# Side-chain changes in an antibody Fv modelled against a Gordonia cold shock domain

The target was a cold shock domain-containing protein from Gordonia, possibly a single domain of a longer chain. Its modelled site combined aromatic side chains on strands and a helix with loops bearing acidic residues.

Target sequence: MPSTVGTVRVWHSEDGWGVLDSEATPGGAWAHFSEVVGDGFRSLTPGQEVEFEYEERAVDEYPYRANNIRGR

Starting Fv: VH: QITLKESGPTLVKPTQTLTLTCTVSGFNVEFHDINWIRQPPGKALEWLGVIEFDGDKYYNAAFMSRLTITKDNSKNQVVLTMNNMDPVDTATYYCARSLMNRRTYALRYWGQGTLVTVSS VL: DIQMTQSPSSLSASVGDRVTITCKASQDISEAVAWYQQKPGKAPKLLIYDASTLATGVPDRFSGSGYGTDFTFTISSLQPEDIATYFCQQGLEYPLTFGQGTKLEIK

Backbone model:
């Protein structure tokens, strides 16, 4: 599964999902909290730089799905 | 817009099996936890169980022997099945979506509820 | 199972009053309490979670506090539209359990 570096567009903390932006994922990559790697609360912050794997599998209006998301 | 809607209302006879379907919109049930809760008339809410986003299920021990929760991600539906209904099971039944990525469990979005009446 | 005991069972107050409802857990649940509003014939609405965090879209006259076993829910200035039943819920572990409710009426 290919990986890229991008930024968090939005994070819906009560709902446990958000959208990541990168050059490799035009239109956005949908991100579930369970894909966030790390200890403690699995949450991201808007503007945060992230590395993530992606697949072209739409969720709602977002053309990509993000996996194995790591904060940088 | 996030919505949950329970099927019904339903009238069942004692000993019959109740089947309720929660149809959701504005989100994919594949990625969220869906709970079932009931409220007998004039009484406190009772949590029945949950099916979590990954398919794991947890049931209230008081109902465990006669309760099944399943989901169909392709239909965006969660189904409650409760065997051997009794008049004391008369209540409004709710499906509700949990807050996600929290240390504590809370129920953020609720369906409107559906009345289930169990009588001869 | 963790029991949640709510007090009082009913309460009558005037518009503008400060209203306080308490909830006691049968064991330490840290901050794992939520508070709901339920109007007659309607589904519950989440107001507060994690003891003191206001749910999105909830007016700031609602607040919560507490840690461990003793929890407090407050309406700082009661409004006519706040007529409802309020109840707490422990969210530390399954099964989720609810207080019996406090029926709030306006004098």
């Amino acid at each position: 599964m290919p990986s890229t570096v991008g930024t968090v567009r939005v994070w819906h903390s009560e709902d446990g999902w958000g959208v990541l932006d990168s050059e490799a994922t035009p239109g956005g990559a949908w991100a579930h909290f369970s894909e966030v790697v790390g200890d403690g609360f699995r949450s991201l912050t808007p503007g945060q730089e992230v590395e993530f794997e992606y697949e072209e599998r739409a969720v709602d209006e977002y053309p990509y799905r993000a996996n194995n998301i790591r904060g940088r | 817009q996030i919505t949950l809607k329970e099927s019904g209302p339903t009238l069942v006879k004692p000993t019959q099996t109740l089947t309720l379907t929660c149809t959701v919109s504005g989100f994919n049930v594949e990625f969220h936890d869906i709970n079932w809760i009931r409220q007998p008339p004039g009484k406190a809410l009772e949590w029945l169980g949950v099916i979590e986003f990954d398919g794991d299920k947890y049931y209230n021990a008081a109902f465990m022997s006669r309760l099944t929760i399943t989901k169909d991600n392709s239909k965006n539906q969660v189904v409650l099945t409760m065997n051997n209904m009794d008049p004391v099971d008369t209540a409004t039944y709710y499906c509700a979506r949990s807050l996600m990525n929290r240390r504590t469990y809370a129920l953020r979005y609720w369906g409107q509820g559906t009345l289930v009446t169990v009588s001869s | 199972d963790i029991q949640m005991t709510q007090s009082p069972s009913s309460l009558s107050a005037s518009v503008g009053d400060r209203v306080t409802i308490t909830c006691k857990a049968s064991q330490d649940i840290s901050e794992a309490v939520a508070w709901y509003q339920q109007k007659p014939g309607k589904a519950p609405k989440l107001l507060i979670y994690d003891a003191s965090t206001l749910a999105t879209g909830v007016p700031d006259r609602f607040s919560g506090s507490g840690y461990g076993t003793d929890f407090t829910f407050t309406i700082s200035s009661l409004q006519p539209e706040d007529i409802a039943t309020y109840f707490c819920q422990q969210g530390l572990e399954y099964p989720l359990t609810f207080g019996q409710g406090t029926k709030l009426e306006i004098k």

Numbering is sequential along each chain and follows no antibody scheme. In the starting design, heavy-chain F31 and F53 lay against a patch formed by target W30, H32, F33, S34 and R65. CDR-H3 and the light chain surrounded target E14, while heavy-chain R97 paired with target D15.

All structures were computed rather than measured, so every binding effect is a prediction. Each mutant was built on, and compared with, the best design so far, termed the template.

## 1. Heavy-chain M100R and light-chain Y49R

Compared with the starting template, the mutant carrying M100R and Y49R showed a predicted loss of affinity. Heavy-chain M100 had made a backbone hydrogen bond to target E14 and contacted D15, G16 and F33, while light-chain Y49 had also hydrogen-bonded to E14. The mutant could not be placed reliably, leaving its contacts and each change's share uncertain.

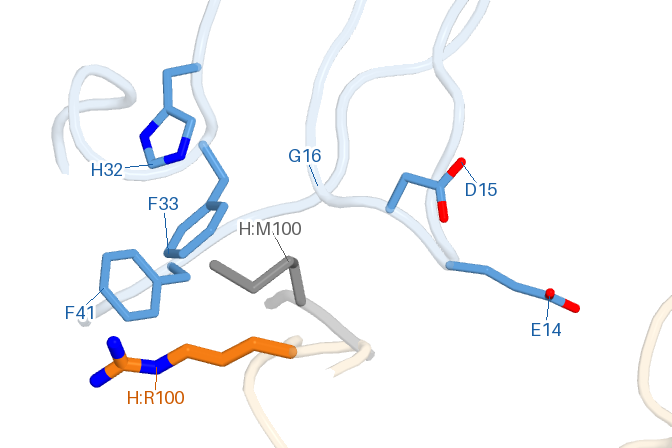
Heavy-chain M100R near target E14, D15 and F33, with the old side chain gray, the new one orange and target residues blue. These views use one predicted model apiece and draw its polar contacts as dashes; a bond that most other predictions lack is treated as absent in the text.

## 2. Heavy-chain N28Y

With N28Y in place, the binder was predicted to outperform the template. The CDR-H1 asparagine had only grazed target V59 and D60, whereas tyrosine rested against both and hydrogen-bonded to D60. Its longer reach probably suited this loop, and the change was carried forward.

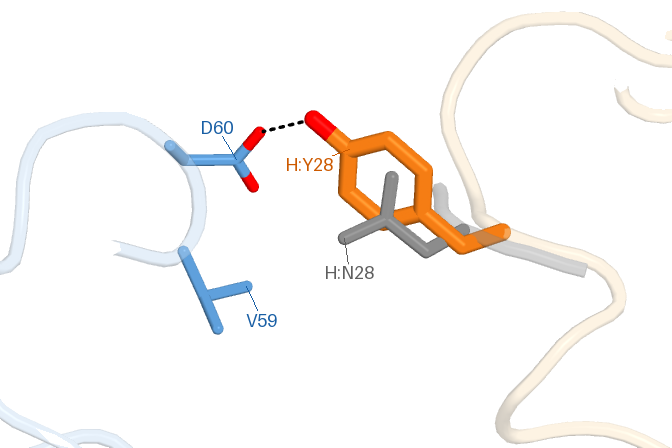
Heavy-chain N28Y beside target V59 and D60.

## 3. Heavy-chain L99Y

The L99Y mutant was predicted to bind far worse. Tyrosine kept this CDR-H3 position against target E14 and added a hydrogen bond to it. However, light-chain Y49 lost its hold on E14, and light-chain T56 its backbone hydrogen bond, suggesting that the ring disturbed the glutamate's other partners.

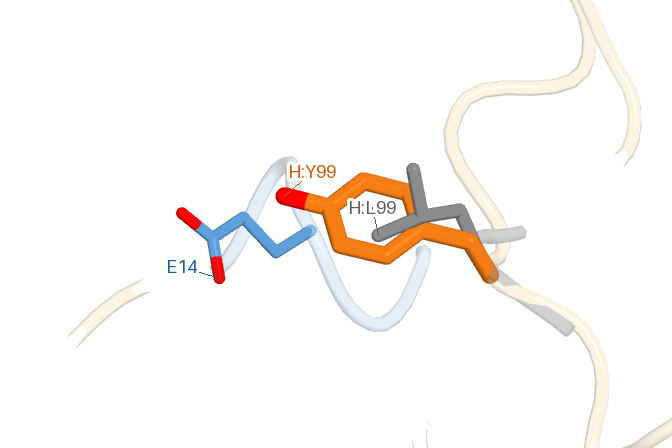
Heavy-chain L99Y beside target E14.

## 4. Heavy-chain F31Y and R102V

For F31Y with R102V, the prediction was reduced binding. Tyrosine preserved the phenylalanine's contacts with target W30, H32 and R65 and added a hydrogen bond to R65. The short valine scarcely reached target F41, against which arginine had lain. That loss may have outweighed the new bond, but neither change was tested alone.

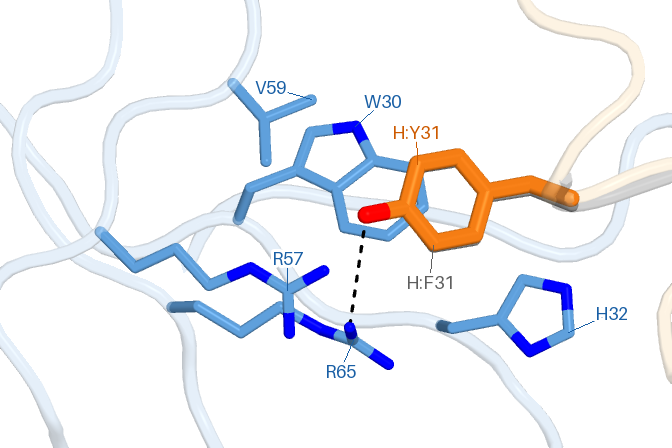
Heavy-chain F31Y among target W30, H32 and R65.

## 5. Heavy-chain L99D

Relative to the template, L99D made the modelled interaction much weaker. Aspartate retained little of leucine's contact with target E14, and light-chain T56 lost its hydrogen bonds to that residue. Placing a carboxylate beside the glutamate probably added repulsion to the loss of packing.

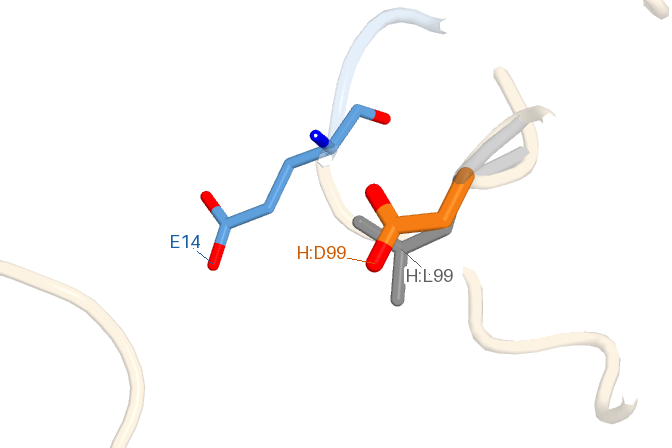
Heavy-chain L99D next to target E14.

## 6. Heavy-chain Y28F and L99F

With Y28F and L99F, predicted affinity fell sharply. Heavy-chain F28 lacked the hydroxyl for bonding to target D60, and F99 only brushed the E14 loop where leucine had packed. The binder shifted: heavy-chain Y109 gained a hydrogen bond to target D15, but heavy-chain F31, H32 and M100 each lost an interaction. The effects of the two changes could not be separated.

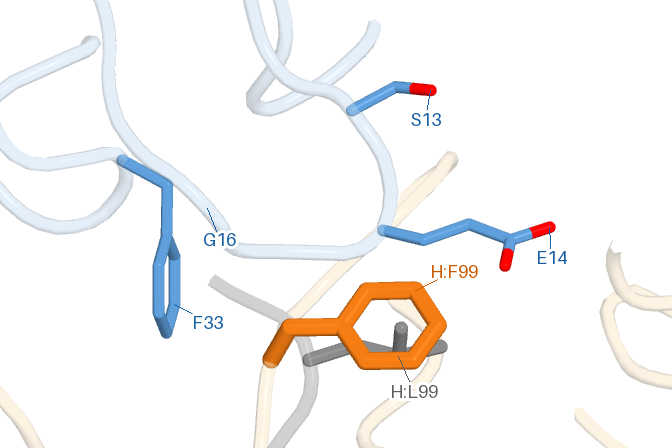
Heavy-chain L99F near target S13, E14 and G16, with the old binder overlaid on the new pose.

## 7. Heavy-chain L99W

Compared with the template, the binder carrying L99W showed a large loss of computed affinity. Tryptophan extended leucine's contact with target E14 to S13. Yet heavy-chain M100 and light-chain Y49 lost hydrogen bonds to E14, and heavy-chain Y28 lost its packing against target V59. The indole was probably too bulky for this position.

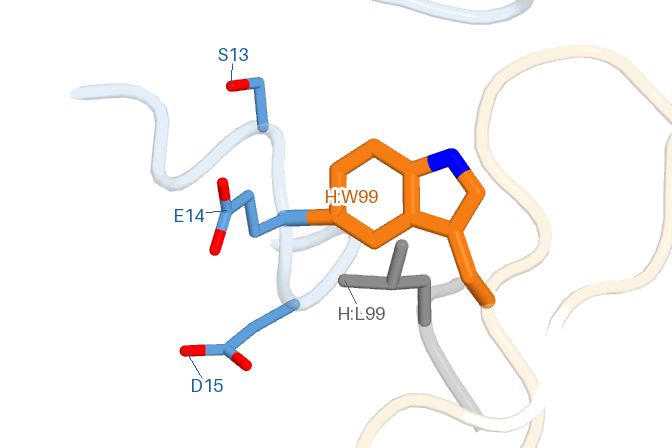
Heavy-chain L99W beside target S13, E14 and D15.

## 8. Heavy-chain Y28F and R108G

With Y28F and R108G in place, the binder was predicted to underperform the template. Phenylalanine gave up the hydrogen bond to target D60 and most contact with that loop, while glycine removed a CDR-H3 salt bridge to target E14. Either loss could have contributed.

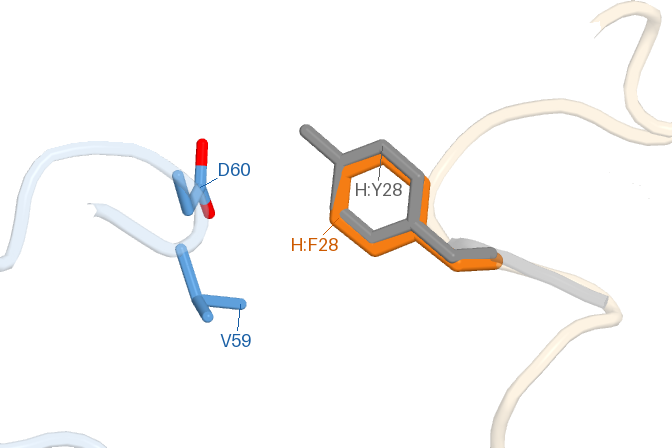
Heavy-chain Y28F near target V59 and D60.

## 9. Heavy-chain F31H

The F31H mutant was expected to bind far worse. Histidine stayed against target W30 and H32 but exchanged packing on R65 for a hydrogen bond, and heavy-chain F53 lost its packing with target F33. This aromatic patch appeared to prefer the larger, less polar phenyl ring.

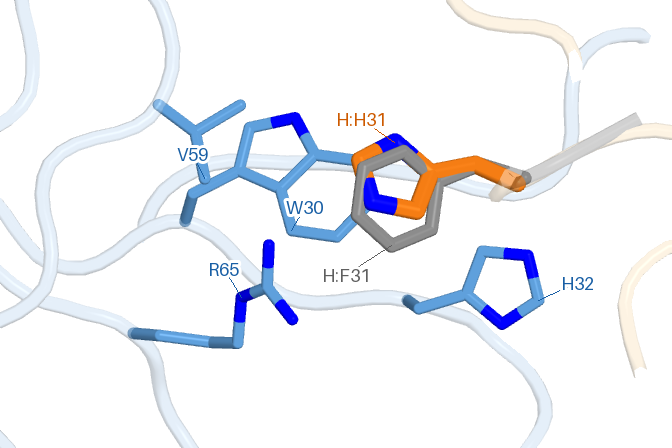
Heavy-chain F31H among target W30, H32 and R65.

## 10. Heavy-chain L99N

For L99N, the prediction was greatly reduced binding. Leucine had rested against target E14, but the mutant gave no dependable binding geometry, so contacts could not explain the result. Together with the other replacements here, it suggested a need for leucine's size and nonpolar character.

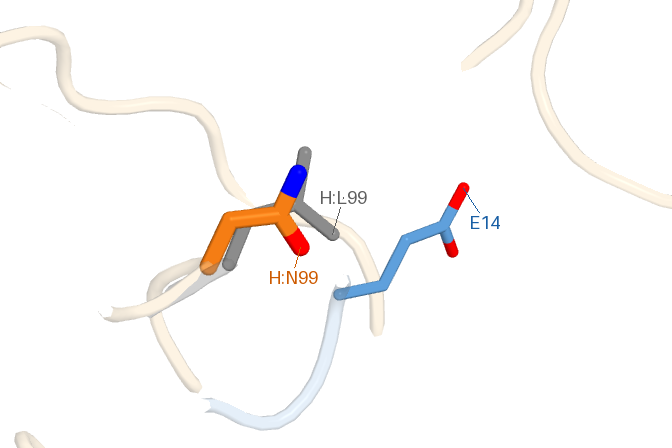
Heavy-chain L99N with target E14.

## 11. Heavy-chain Y28H and N101G

Relative to the template, Y28H with N101G made the predicted interaction stronger. Histidine kept the hydrogen bond to target D60 without tyrosine's packing. Glycine largely withdrew from target F33, F41 and R42 and lost asparagine's hydrogen bond to the R42 backbone. These thinner contacts did not explain the gain, although glycine may have eased strain in CDR-H3. Both changes were carried forward, with neither individually credited.

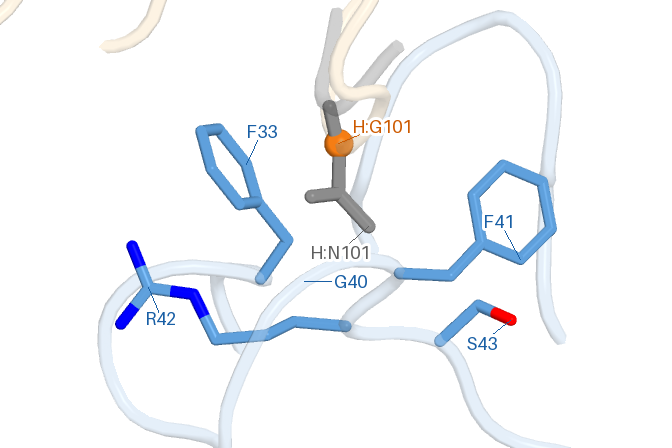
Heavy-chain N101G near target F33, F41 and R42.

## 12. Heavy-chain G101S and light-chain T56L

With G101S and T56L, computed affinity dropped steeply. Serine, like glycine, made only glancing contact with target F41. In CDR-L2, leucine kept the backbone hydrogen bond to target E14 but replaced threonine's side-chain bond with packing. Losing that hydroxyl, restricting CDR-H3, or both may have been responsible.

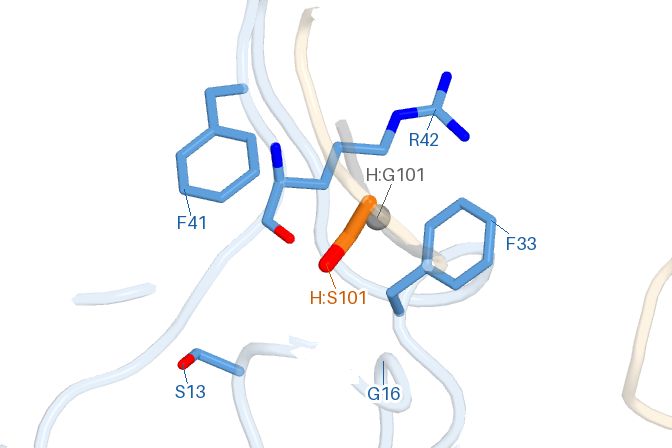
Heavy-chain G101S near target F33, F41 and R42.

## 13. Heavy-chain H28A and H32K

Compared with the template, the mutant carrying H28A and H32K showed a large predicted loss of affinity. Heavy-chain H28 had hydrogen-bonded to target D60, which an alanine side chain cannot do, and heavy-chain H32 had lain against target D15. The mutant's placement was too uncertain to assign new contacts or single out either change.

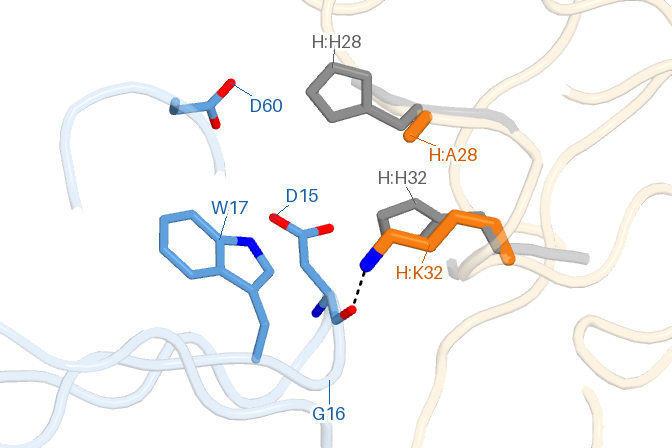
Heavy-chain H28A and H32K with target D15, W17 and D60.

## 14. Heavy-chain R102L

For R102L, the prediction was weaker binding. Arginine had packed against target F41, whereas leucine only skimmed G40, F41 and R42. Arginine's length and flat, cationic end plausibly suited the aromatic ring better, consistent with the contact that valine lost earlier.

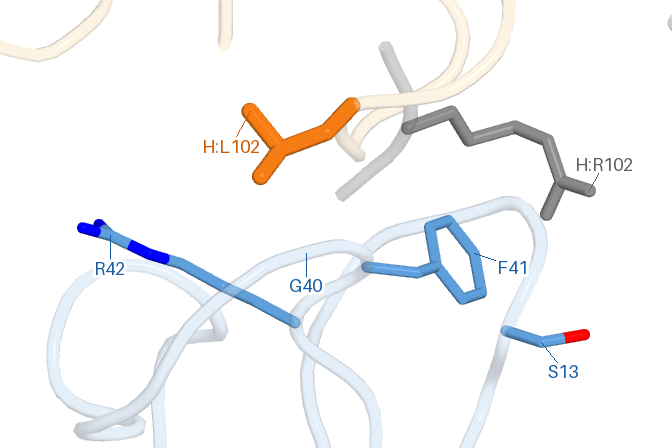
Heavy-chain R102L beside target G40, F41 and R42.

## 15. Heavy-chain H32F

With H32F in place, the binder outperformed the template in predicted affinity. Phenylalanine kept histidine's contact with target D15 and also reached W17, while heavy-chain R103 gained packing against target F41. A nonpolar ring beside the tryptophan probably extended the aromatic interface, and this mutant became the template.

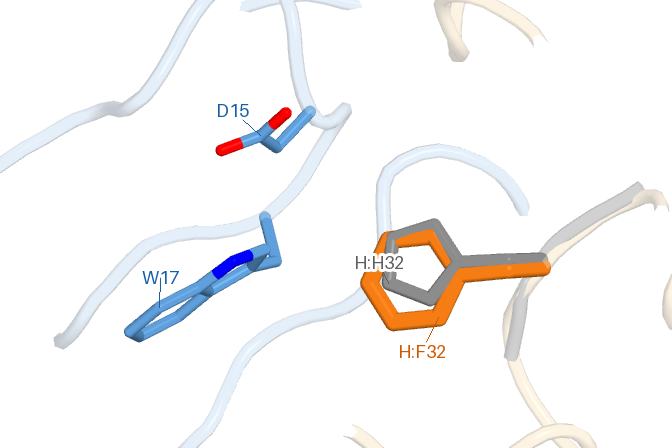
Heavy-chain H32F beside target D15 and W17.

## 16. Heavy-chain M100K

The M100K mutant was predicted to bind much worse. Lysine retained the backbone hydrogen bond to target E14 and the contact with F33, but no longer packed against D15. Heavy-chain R103 also lost its packing with target F41. Despite the nearby acids, the position seemed to favor an uncharged side chain.

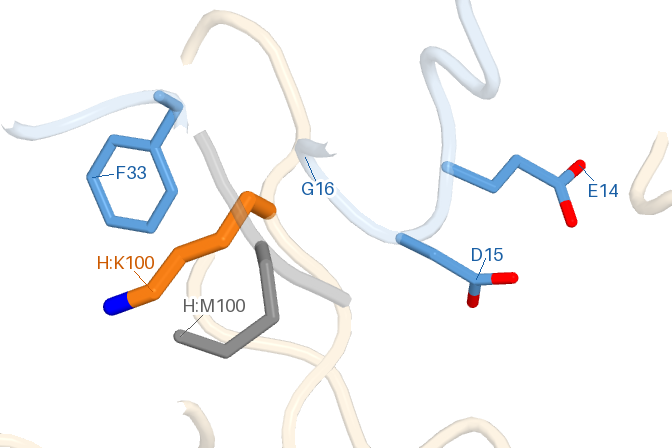
Heavy-chain M100K near target E14, D15 and F33.

## 17. Heavy-chain F32R

Relative to the template, F32R made the computed interaction far weaker. Phenylalanine's packing against target D15 and W17 dwindled to marginal contact, and heavy-chain F31 no longer packed against target H32. Arginine formed no salt bridge to D15, so its charge apparently offered nothing to offset the missing ring.

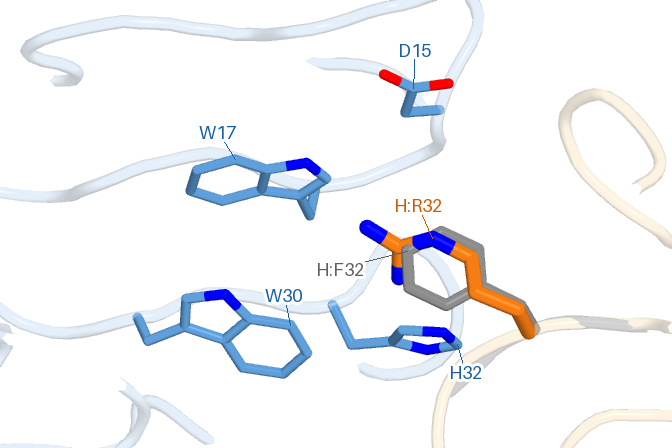
Heavy-chain F32R among target D15, W17, W30 and H32.

## Final design and target preferences

The best design was mutant 15, which differed from the start by heavy-chain N28H, H32F and N101G. It was predicted to bind far better than the starting Fv, and its interface was modelled with confidence.

Final Fv: VH: QITLKESGPTLVKPTQTLTLTCTVSGFHVEFFDINWIRQPPGKALEWLGVIEFDGDKYYNAAFMSRLTITKDNSKNQVVLTMNNMDPVDTATYYCARSLMGRRTYALRYWGQGTLVTVSS VL: DIQMTQSPSSLSASVGDRVTITCKASQDISEAVAWYQQKPGKAPKLLIYDASTLATGVPDRFSGSGYGTDFTFTISSLQPEDIATYFCQQGLEYPLTFGQGTKLEIK

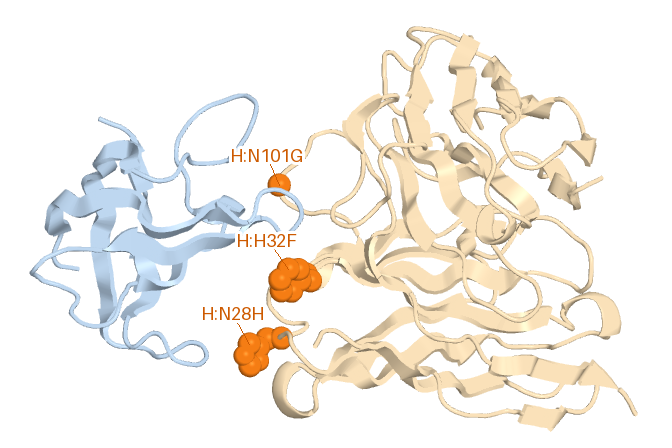
The final complex, with the target pale blue, the binder pale orange and side chains differing from the start as orange spheres.

At the target's E14–D15 loop, the predictions favored an intact polar network: salt bridges from heavy-chain R97 and R108, and hydrogen bonds from light-chain Y49 and T56 and the heavy-chain M100 backbone. Within it, they preferred nonpolar leucine at heavy-chain 99 and methionine at 100.

The target's aromatic surface was met by heavy-chain F31, F32 and F53, with heavy-chain arginines at 102 and 103 near target F41. The predictions also favored a hydrogen-bonding ring at heavy-chain 28 for target D60, best as histidine combined with glycine at 101. Heavy-chain F53, R97 and R103 were never varied, so their roles rested on modelled contacts alone.

The changes to avoid, by these predictions, were aromatic or small polar residues at heavy-chain 99, positive charge at heavy-chain 32 or 100, histidine at heavy-chain 31, and shorter aliphatic residues at heavy-chain 102. An added hydrogen bond was not favored when it came at the cost of neighboring contacts.